The target was a predicted secreted protein from Kriegella aquimaris.

Target sequence: MGTLYFLNVEYTEKDSGKTIVLETVPFEFAVKLDENSTTGYLWEIAALPDHIKLVKKDLVLPKSRMAGATNSRIFEFSVKEKVAGRLGLNNCRPWDNNDIVDSFVLDFAIN

Starting minibinder sequence: PPPPEAPAAGRKVSDAEFREIVAEAVRDFRAGRLVRLPDGEVLSAMEYVLYVAQFNERSDEEVRRVLREAAQ

This is the structural model for those sequences.
């Protein structure tokens, strides 16, 4: 049994509000969220705890520019030291941070 | 008169040209206009910005900053 299981942790919208207890470091994870960029609402990081590093952003645009297509916004993080704090992302328009249509939260805890 | 044809999304552009592309796209977005490409492809203004930015390897931070500036 390899350690690959821990390296493939991916959170999606259904995981918002979960508490993540850091047992070991480094801990790597992704957050993958749906986005309808045609409306100008894009996911952005709103709160990033100390010691959690954004190591990669990806935007997967639909190959077809069909009506109703959504893109996926992917954030990859690495935690190299145990940390407590809230990771928060908002789905908002870049020109109006108060125009938020959705949010995503993970609460990190040390045990 | 109909709006002019937009440049191909798969073309390298300068920093200054990128800002102008985004500014025009914000105007199109606000007006509810779609963007017509030379090959006949039609995109929303926001999609056009994202495809141009991706082809030109613009960082997410730059894209958001330029969008904010254009929306002022």
């Amino acid at each position: 049994m390899g350690t690959l299981y821990f390296l493939n942790v991916e959170y999606t919208e259904k995981d918002s509000g979960k508490t993540i207890v850091l047992e070991t470091v480094p801990f790597e994870f992704a957050v993958k969220l749906d986005e309808n960029s045609t409306t100008g609402y894009l996911w952005e990081i709103a709160a990033l705890p100390d010691h959690i590093k954004l190591v990669k952003k990806d935007l997967v645009l639909p190959k077809s520019r069909m009506a109703g297509a959504t893109n996926s916004r992917i954030f990859e993080f690495s935690v190299k030291e145990k940390v407590a704090g809230r990771l928060g992302l908002n789905n908002c328009r870049p020109w109006d941070n108060n125009d938020i249509v959705d949010s995503f939260v993970l609460d990190f805890a040390i045990n | 008169p109909p709006p002019p044809e937009a440049p191909a999304a798969g073309r390298k552009v300068s920093d200054a040209e990128f800002r102008e592309i985004v500014a025009e796209a914000v105007r199109d977005f606000r007006a509810g206009r779609l963007v017509r490409l030379p090959d006949g492809e039609v995109l929303s203004a926001m999609e056009y910005v994202l495809y141009v930015a991706q082809f030109n390897e613009r960082s997410d931070e730059e894209v958001r900053r330029v969008l904010r500036e254009a929306a002022q």

All structures and outcomes described here were computed, and no affinity measurement supports them.

The first design combined L50G and Q54I in the binder's second helix. Leu50 had rested against the target's Leu59 and Leu61, while Gln54 had hydrogen-bonded to the backbone of Leu59. The pair was predicted to destabilize the complex severely, and no reliable binding arrangement emerged. Glycine removes the nonpolar side chain and tends to weaken a helix, and isoleucine has no side-chain group for hydrogen bonding, so either change could have been responsible.

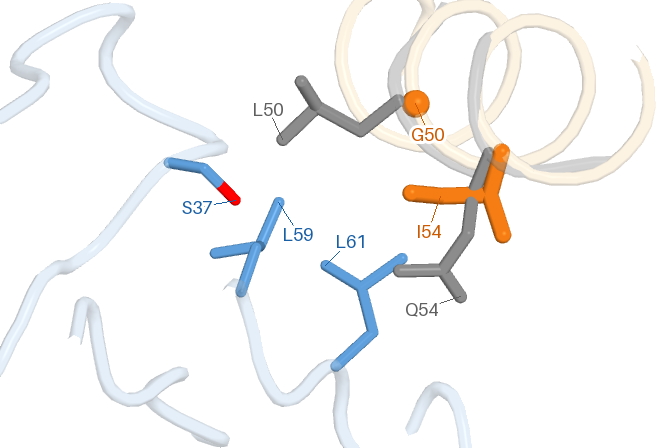
L50G and Q54I, overlaid on the earlier design's pose near target Ser37, Leu59 and Leu61, with old side chains in gray, new ones in orange and target residues in blue. Dashes in these pictures mark polar contacts in a single prediction; the discussion ignores those that don't recur across predictions.

The next design paired F29H with A71R. Phe29, in the binder's first helix, had packed against target Thr39 and Trp95, and Ala71, in the third helix, had also touched Trp95. A large predicted destabilization followed, with the binder's placement left uncertain. Both changes brought polar groups to a largely nonpolar contact, which may explain the loss, although their effects could not be separated.

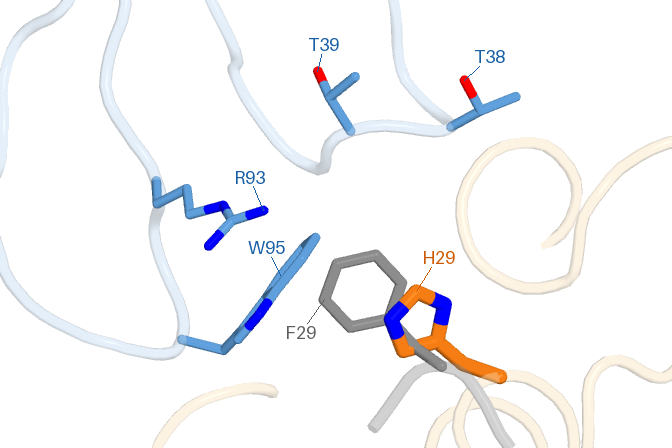
F29H beside target Thr38, Thr39, Arg93 and Trp95.

F29W alone put a larger aromatic ring in place of the one lying against target Thr39 and Trp95. This was predicted to destabilize the complex greatly, and the model gave no dependable pose. Since tryptophan is itself largely hydrophobic, size or shape was the likelier problem: its rigid double ring may not have fitted the available space.

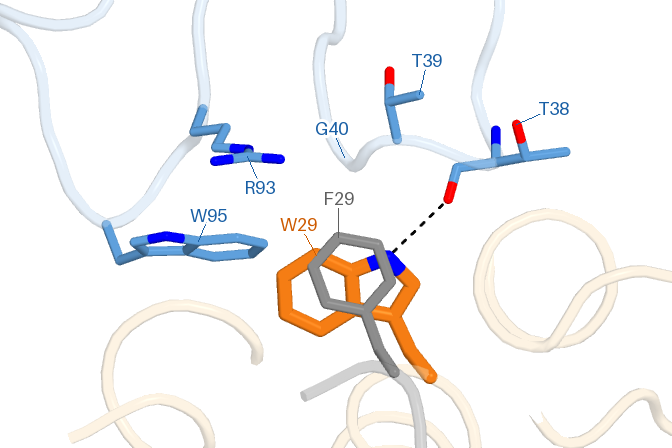
F29W with target Thr38, Thr39, Gly40, Arg93 and Trp95.

A71G removed the methyl group through which the binder's Ala71 touched target Trp95. Predicted stability stayed about the same, and the starting design remained the running best. Gly71 only grazed Trp95, while binder Phe29 gained contact with target Arg93 and binder Arg64 lost contact with target Pro94. The methyl group apparently contributed little at this edge of the interface.

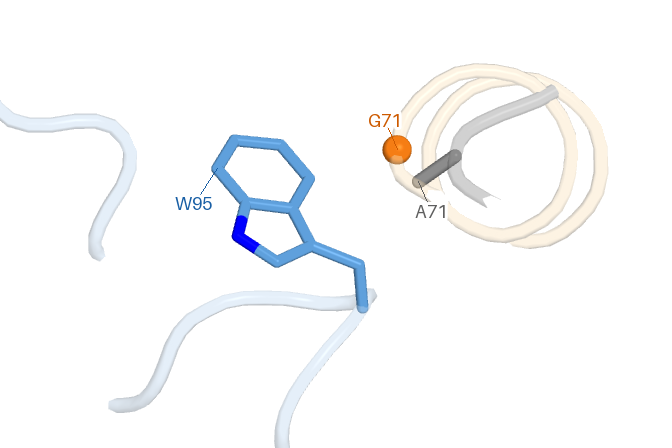
A71G next to target Trp95.

Q54D placed a shorter, negatively charged side chain where the binder's glutamine had hydrogen-bonded to the target's Leu59 backbone. The change was predicted to destabilize the complex. Asp54 lay against target Leu61 but made no such hydrogen bond. Elsewhere, binder Glu47 gained a salt bridge to target Arg65, while binder Met46 and Arg64 lost their packing on target Thr38 and Leu42, respectively. Aspartate probably lacked the reach or the hydrogen-bond donor needed to replace the glutamine amide.

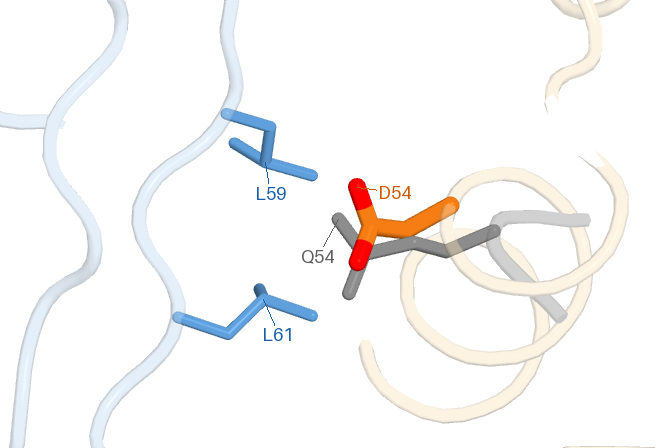
Q54D alongside target Leu59 and Leu61.

R64E and A71L were then made together in the third helix. Binder Arg64 had packed against target Leu42, Glu44 and Pro94, hydrogen-bonded to the Trp43 backbone and formed a salt bridge with Glu44, while sitting near the like-charged Arg73. Binder Ala71 had touched Trp95. The predicted complex was strongly destabilized, and no convincing pose was found. Turning an attraction to Glu44 into a repulsion was a plausible cause, but crowding by the new leucine could not be excluded.

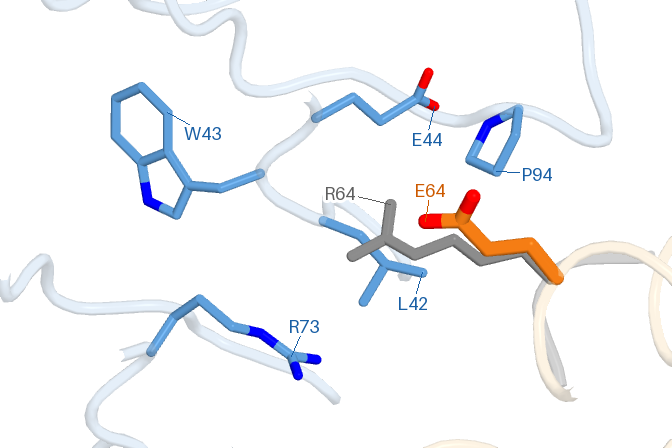
R64E among target Leu42, Trp43, Glu44, Arg73 and Pro94.

Another design combined E47S and L50K in the second helix, where Glu47 had contacted target Thr38 and Leu50 had met target Leu59 and Leu61. Together they were predicted to destabilize the complex sharply, leaving the binding geometry unresolved. A charged lysine would be a poor partner for these leucines, though the serine may also have contributed.

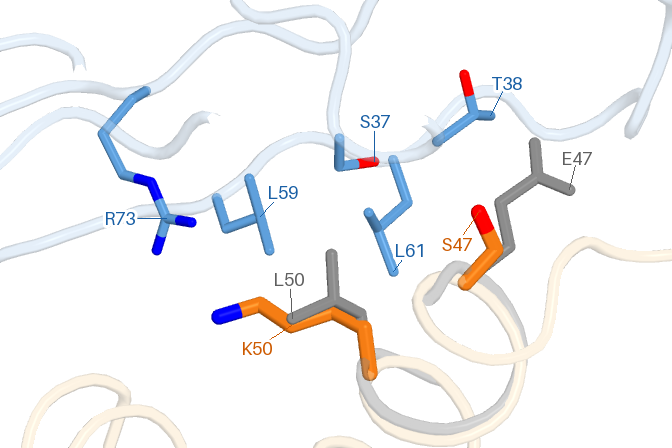
E47S and L50K, overlaid on the earlier design's pose near target Ser37, Thr38, Leu59, Leu61 and Arg73.

E41A and Y51H came next. Glu41, on the binder's second strand, had packed against target Arg65 and formed a salt bridge with it. Tyr51, in the second helix, had lain against target Leu61 and hydrogen-bonded to the Pro62 backbone. The pair was predicted to stabilize the complex, and this design became the running best. Ala41 only brushed Arg65, His51 kept the Leu61 contact without the hydrogen bond, and binder Met46 lost its packing on target Thr38. These contacts did not explain the gain, and neither change could be credited alone.

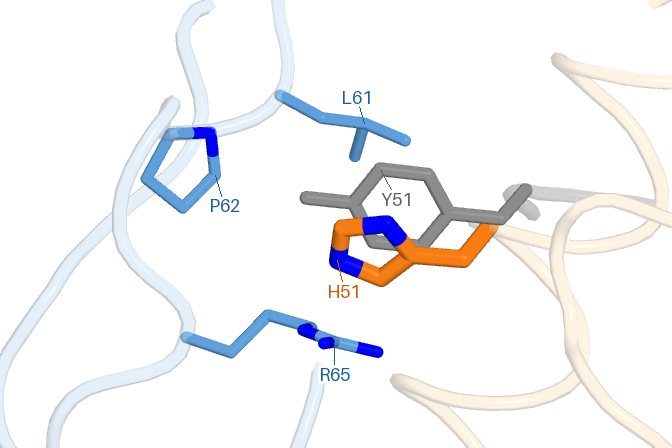
Y51H near target Leu61, Pro62 and Arg65.

On that background, R64K kept the positive charge of a binder residue that touched target Leu42 and Pro94, bonded to the Trp43 backbone and paired with Glu44, close to the positive Lys57 and Arg73. The prediction was a less stable complex. Lys64 preserved the packing and the backbone hydrogen bond and avoided the like-charge contacts, but it lost the Glu44 salt bridge. Arginine's longer reach and broad guanidinium group probably let it engage more of this site at once.

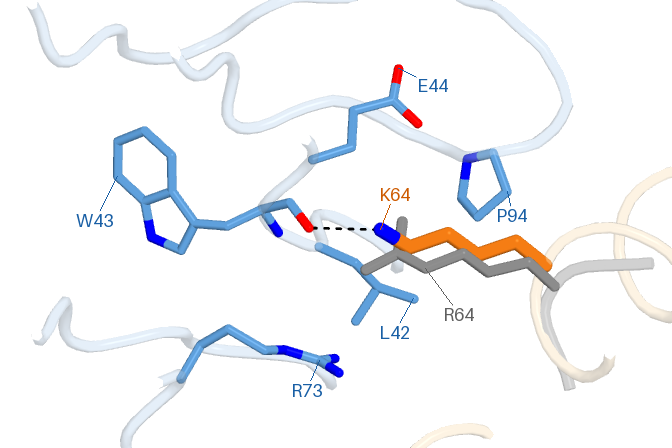
R64K with target Leu42, Trp43, Glu44, Arg73 and Pro94.

E47K reversed the charge of a second-helix residue that, in the running best, hydrogen-bonded to target Thr38. It was predicted to stabilize the complex and was carried forward with E41A and Y51H. Lys47 hydrogen-bonded to target Ser37 and the backbone of Ala69, and binder Met46 regained its packing on Thr38. A long side chain ending in a hydrogen-bond donor may have been better able to reach oxygen atoms in these target loops.

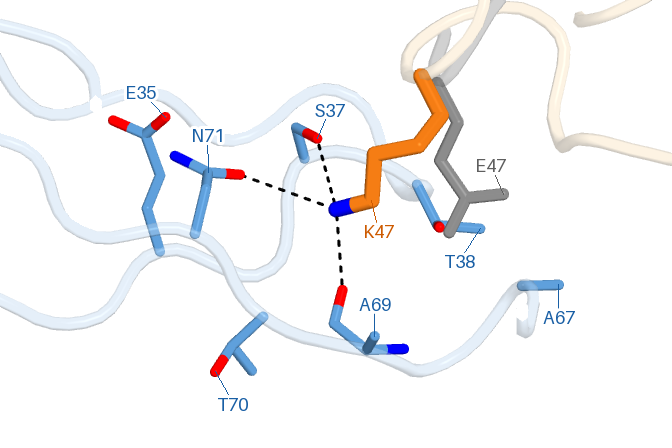
E47K near target Glu35, Ser37, Thr38, Ala69 and Asn71.

V26L enlarged a residue in the binder's first helix that had made no consistent contact with the target. The complex was predicted to be about as stable as before, so the change was not kept. Leu26 reached target Trp95, and binder Leu67 also settled against that ring. Additional nonpolar contact around Trp95 was evidently not enough by itself to improve the prediction.

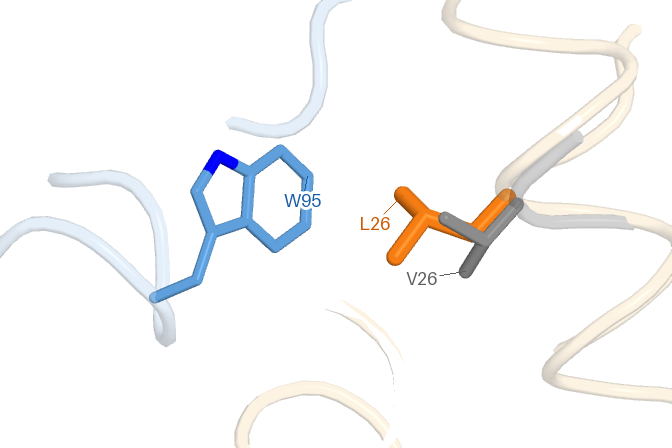
V26L beside target Trp95.

L67I altered the branching of a third-helix side chain that only lightly touched target Leu42, Pro94 and Trp95. This change was predicted to destabilize the complex. Ile67 packed against Pro94 and Trp95, but binder Met46 lost contact with target Gly40 and Trp95, and binder Arg64 with Pro94. Isoleucine branches close to the backbone and suits a helix less well than leucine, so it may have disturbed its neighbours while improving its own contacts.

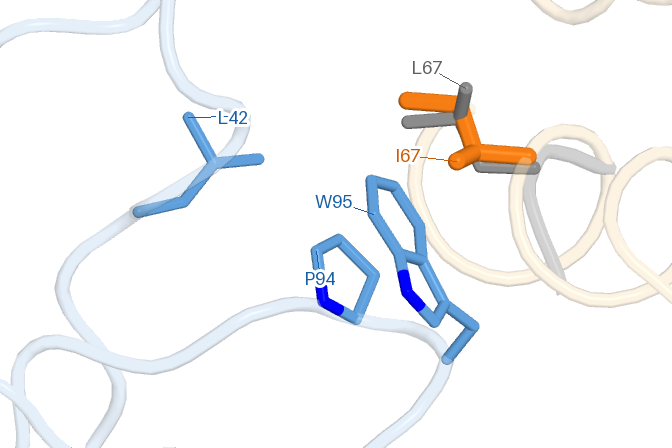
L67I against target Leu42, Pro94 and Trp95.

A41Y introduced an aromatic ring on the binder's second strand, where alanine now lay against target Arg65. Predicted stability was essentially unchanged, and alanine was retained. Tyr41 packed against the same arginine and found no new partner. Aromatic rings can interact favorably with arginine, but Arg65 sits in a loop and may have been too exposed to reward the added bulk.

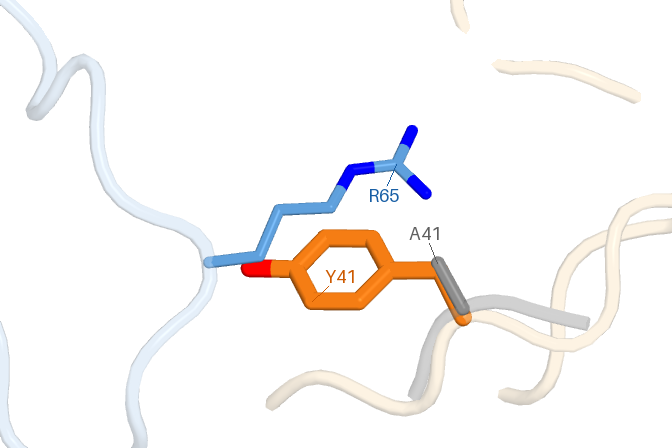
A41Y next to target Arg65.

The following design combined F29W with E61L. Binder Phe29 had contacted target Thr39 and Trp95, and binder Glu61, in the third helix, had formed a salt bridge with target Lys57. The predicted destabilization was large, and the binder could not be placed with confidence. Leucine could not keep the salt bridge, but F29W alone had been similarly damaging in the starting design, so the result said little about position 61.

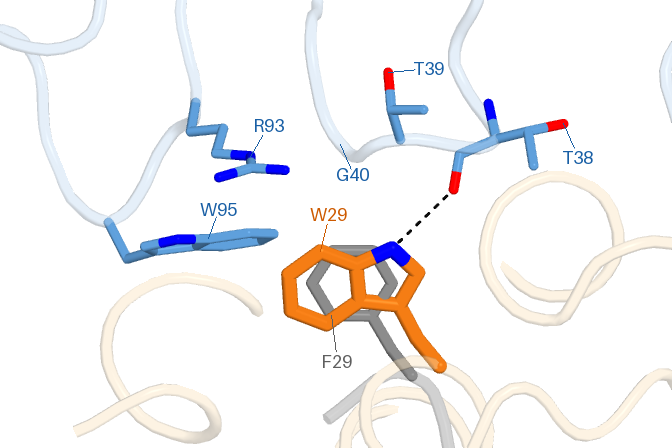
F29W beside target Thr38, Thr39, Gly40, Arg93 and Trp95.

M46L and L50F exchanged nonpolar residues in the second helix. Met46 had spread across target Ser37, Thr38, Gly40 and Trp95, and Leu50 had packed against target Leu59 and Leu61. Relative to the running best, the pair was predicted to destabilize the complex. Leu46 made only glancing contacts, while Phe50 met Ser37, Leu42 and Leu59 and no longer packed on Leu61. Binder His51 took up contact with target Arg65 as Ala41 lost it, and the salt bridges from binder Glu61 to target Lys57 and from binder Arg64 to target Glu44 disappeared. Such scattered losses suggested that the new shapes had shifted the binder's seating.

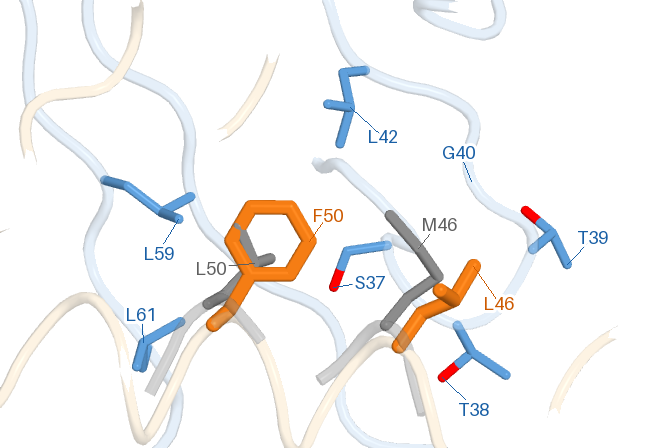
M46L and L50F among target Ser37, Thr38, Gly40, Leu42, Leu59 and Leu61.

F29M replaced the binder's ring against target Thr39 and Trp95 with an unbranched side chain. The change was predicted to stabilize the complex and joined the running best. Met29 kept both partners, and binder Leu67 gained packing on Trp95. Meanwhile, binder Ser44 lost a hydrogen bond to target Thr38, and binder Met46 lost contact with Gly40 and Trp95. Taken with the histidine and tryptophan designs, this suggested a confined nonpolar site to which flexible methionine could adapt.

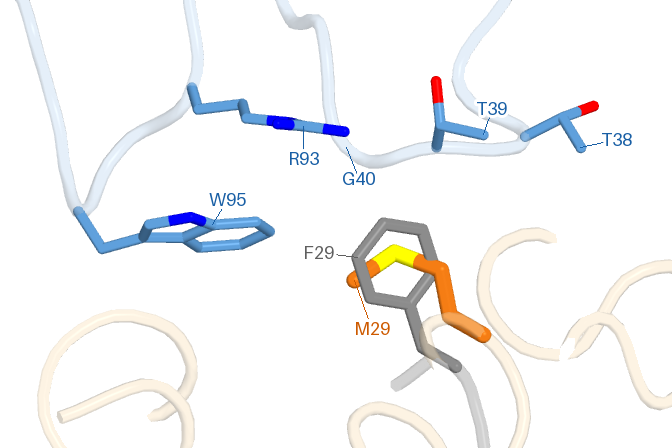
F29M with target Thr38, Thr39, Gly40, Arg93 and Trp95.

L34D was then paired with K47E, which restored the original glutamate. Leu34, in a binder loop, had no lasting target contact, whereas Lys47 now touched target Pro62 and hydrogen-bonded to the Ala69 backbone. The pair was predicted neither to stabilize nor to destabilize the complex appreciably, and it was not adopted. Asp34 likewise made no steady contact, and Glu47 only skimmed target Ser37 and Ala69. The earlier advantage of lysine may therefore have depended on its background, or its loss may have been offset by L34D.

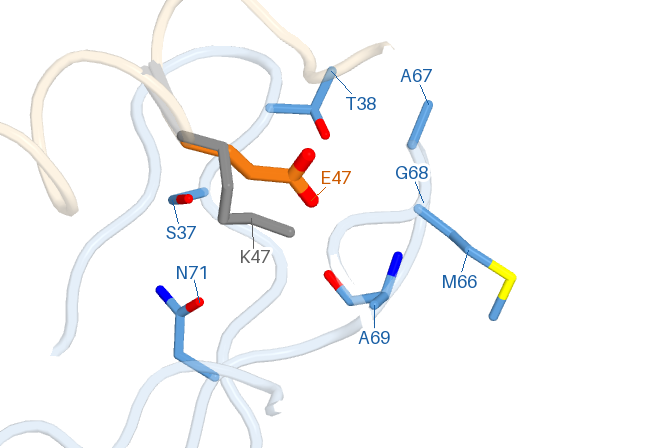
K47E near target Ser37, Thr38, Ala69 and Asn71.

Q54A shortened the binder glutamine that hydrogen-bonded to the target's Leu59 backbone and lay against Leu61. A large destabilization of the complex was predicted. Ala54 lost the hydrogen bond and scarcely reached Leu61. Neither aspartate nor isoleucine could have donated a side-chain hydrogen bond here either, so all the variants were consistent with the glutamine amide acting as an anchor.

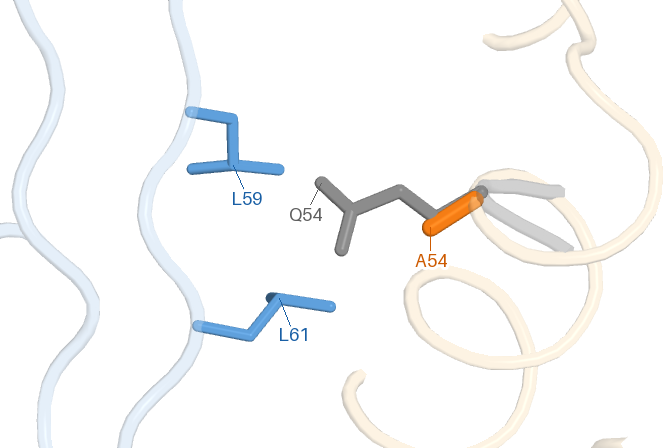
Q54A beside target Leu59 and Leu61.

The best design overall carried F29M, E41A, E47K and Y51H. It was predicted to form a much more stable complex than the starting design, with a confidently modelled interface.

Final minibinder sequence: PPPPEAPAAGRKVSDAEFREIVAEAVRDMRAGRLVRLPDGAVLSAMKYVLHVAQFNERSDEEVRRVLREAAQ

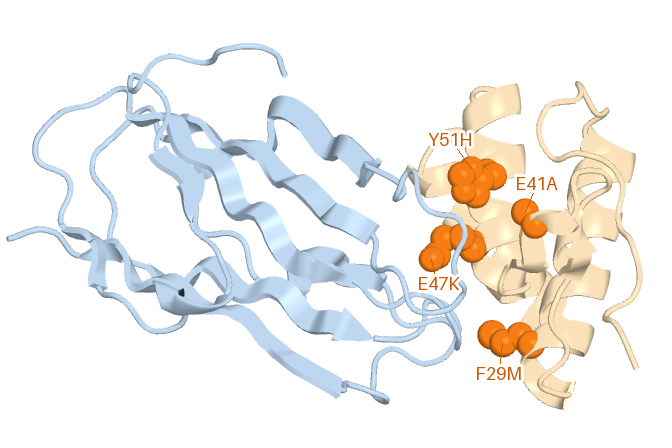
The whole final complex, with the target in pale blue, the binder in pale orange and the side chains that differ from the start as orange spheres.

For this target, the predictions favored glutamine at binder position 54, bonded to the Leu59 backbone, and arginine at 64, lying across Leu42 and Pro94 and bonded to the Trp43 backbone. The final model did not retain that arginine's salt bridge to target Glu44, so its value may extend beyond charge pairing. Around target Trp95 and Pro94, they favored nonpolar side chains of suitable shape, with methionine at binder position 29 and leucine at 67. Binder Met46, against target Ser37 and Thr38, and binder Leu50, against target Leu59 and Leu61, also appeared worth keeping, although they were changed only in pairs.

Lysine at binder position 47 was favored with less certainty, and histidine at 51 only in combination with alanine at 41. Binder Asp60 paired with target Lys57 and Arg73, binder Asp39 paired with target Arg65, and binder Arg68 lay against target Pro94 and Trp95, but none of these was varied. Binder positions 26, 41 and 71 each tolerated a change in size without predicted gain. The predictions argued against tryptophan at 29, isoleucine at 67, shortening the side chain at 54 or 64 and, on the evidence of paired changes, replacing the leucine at 50 with glycine, a charge or a bulky ring.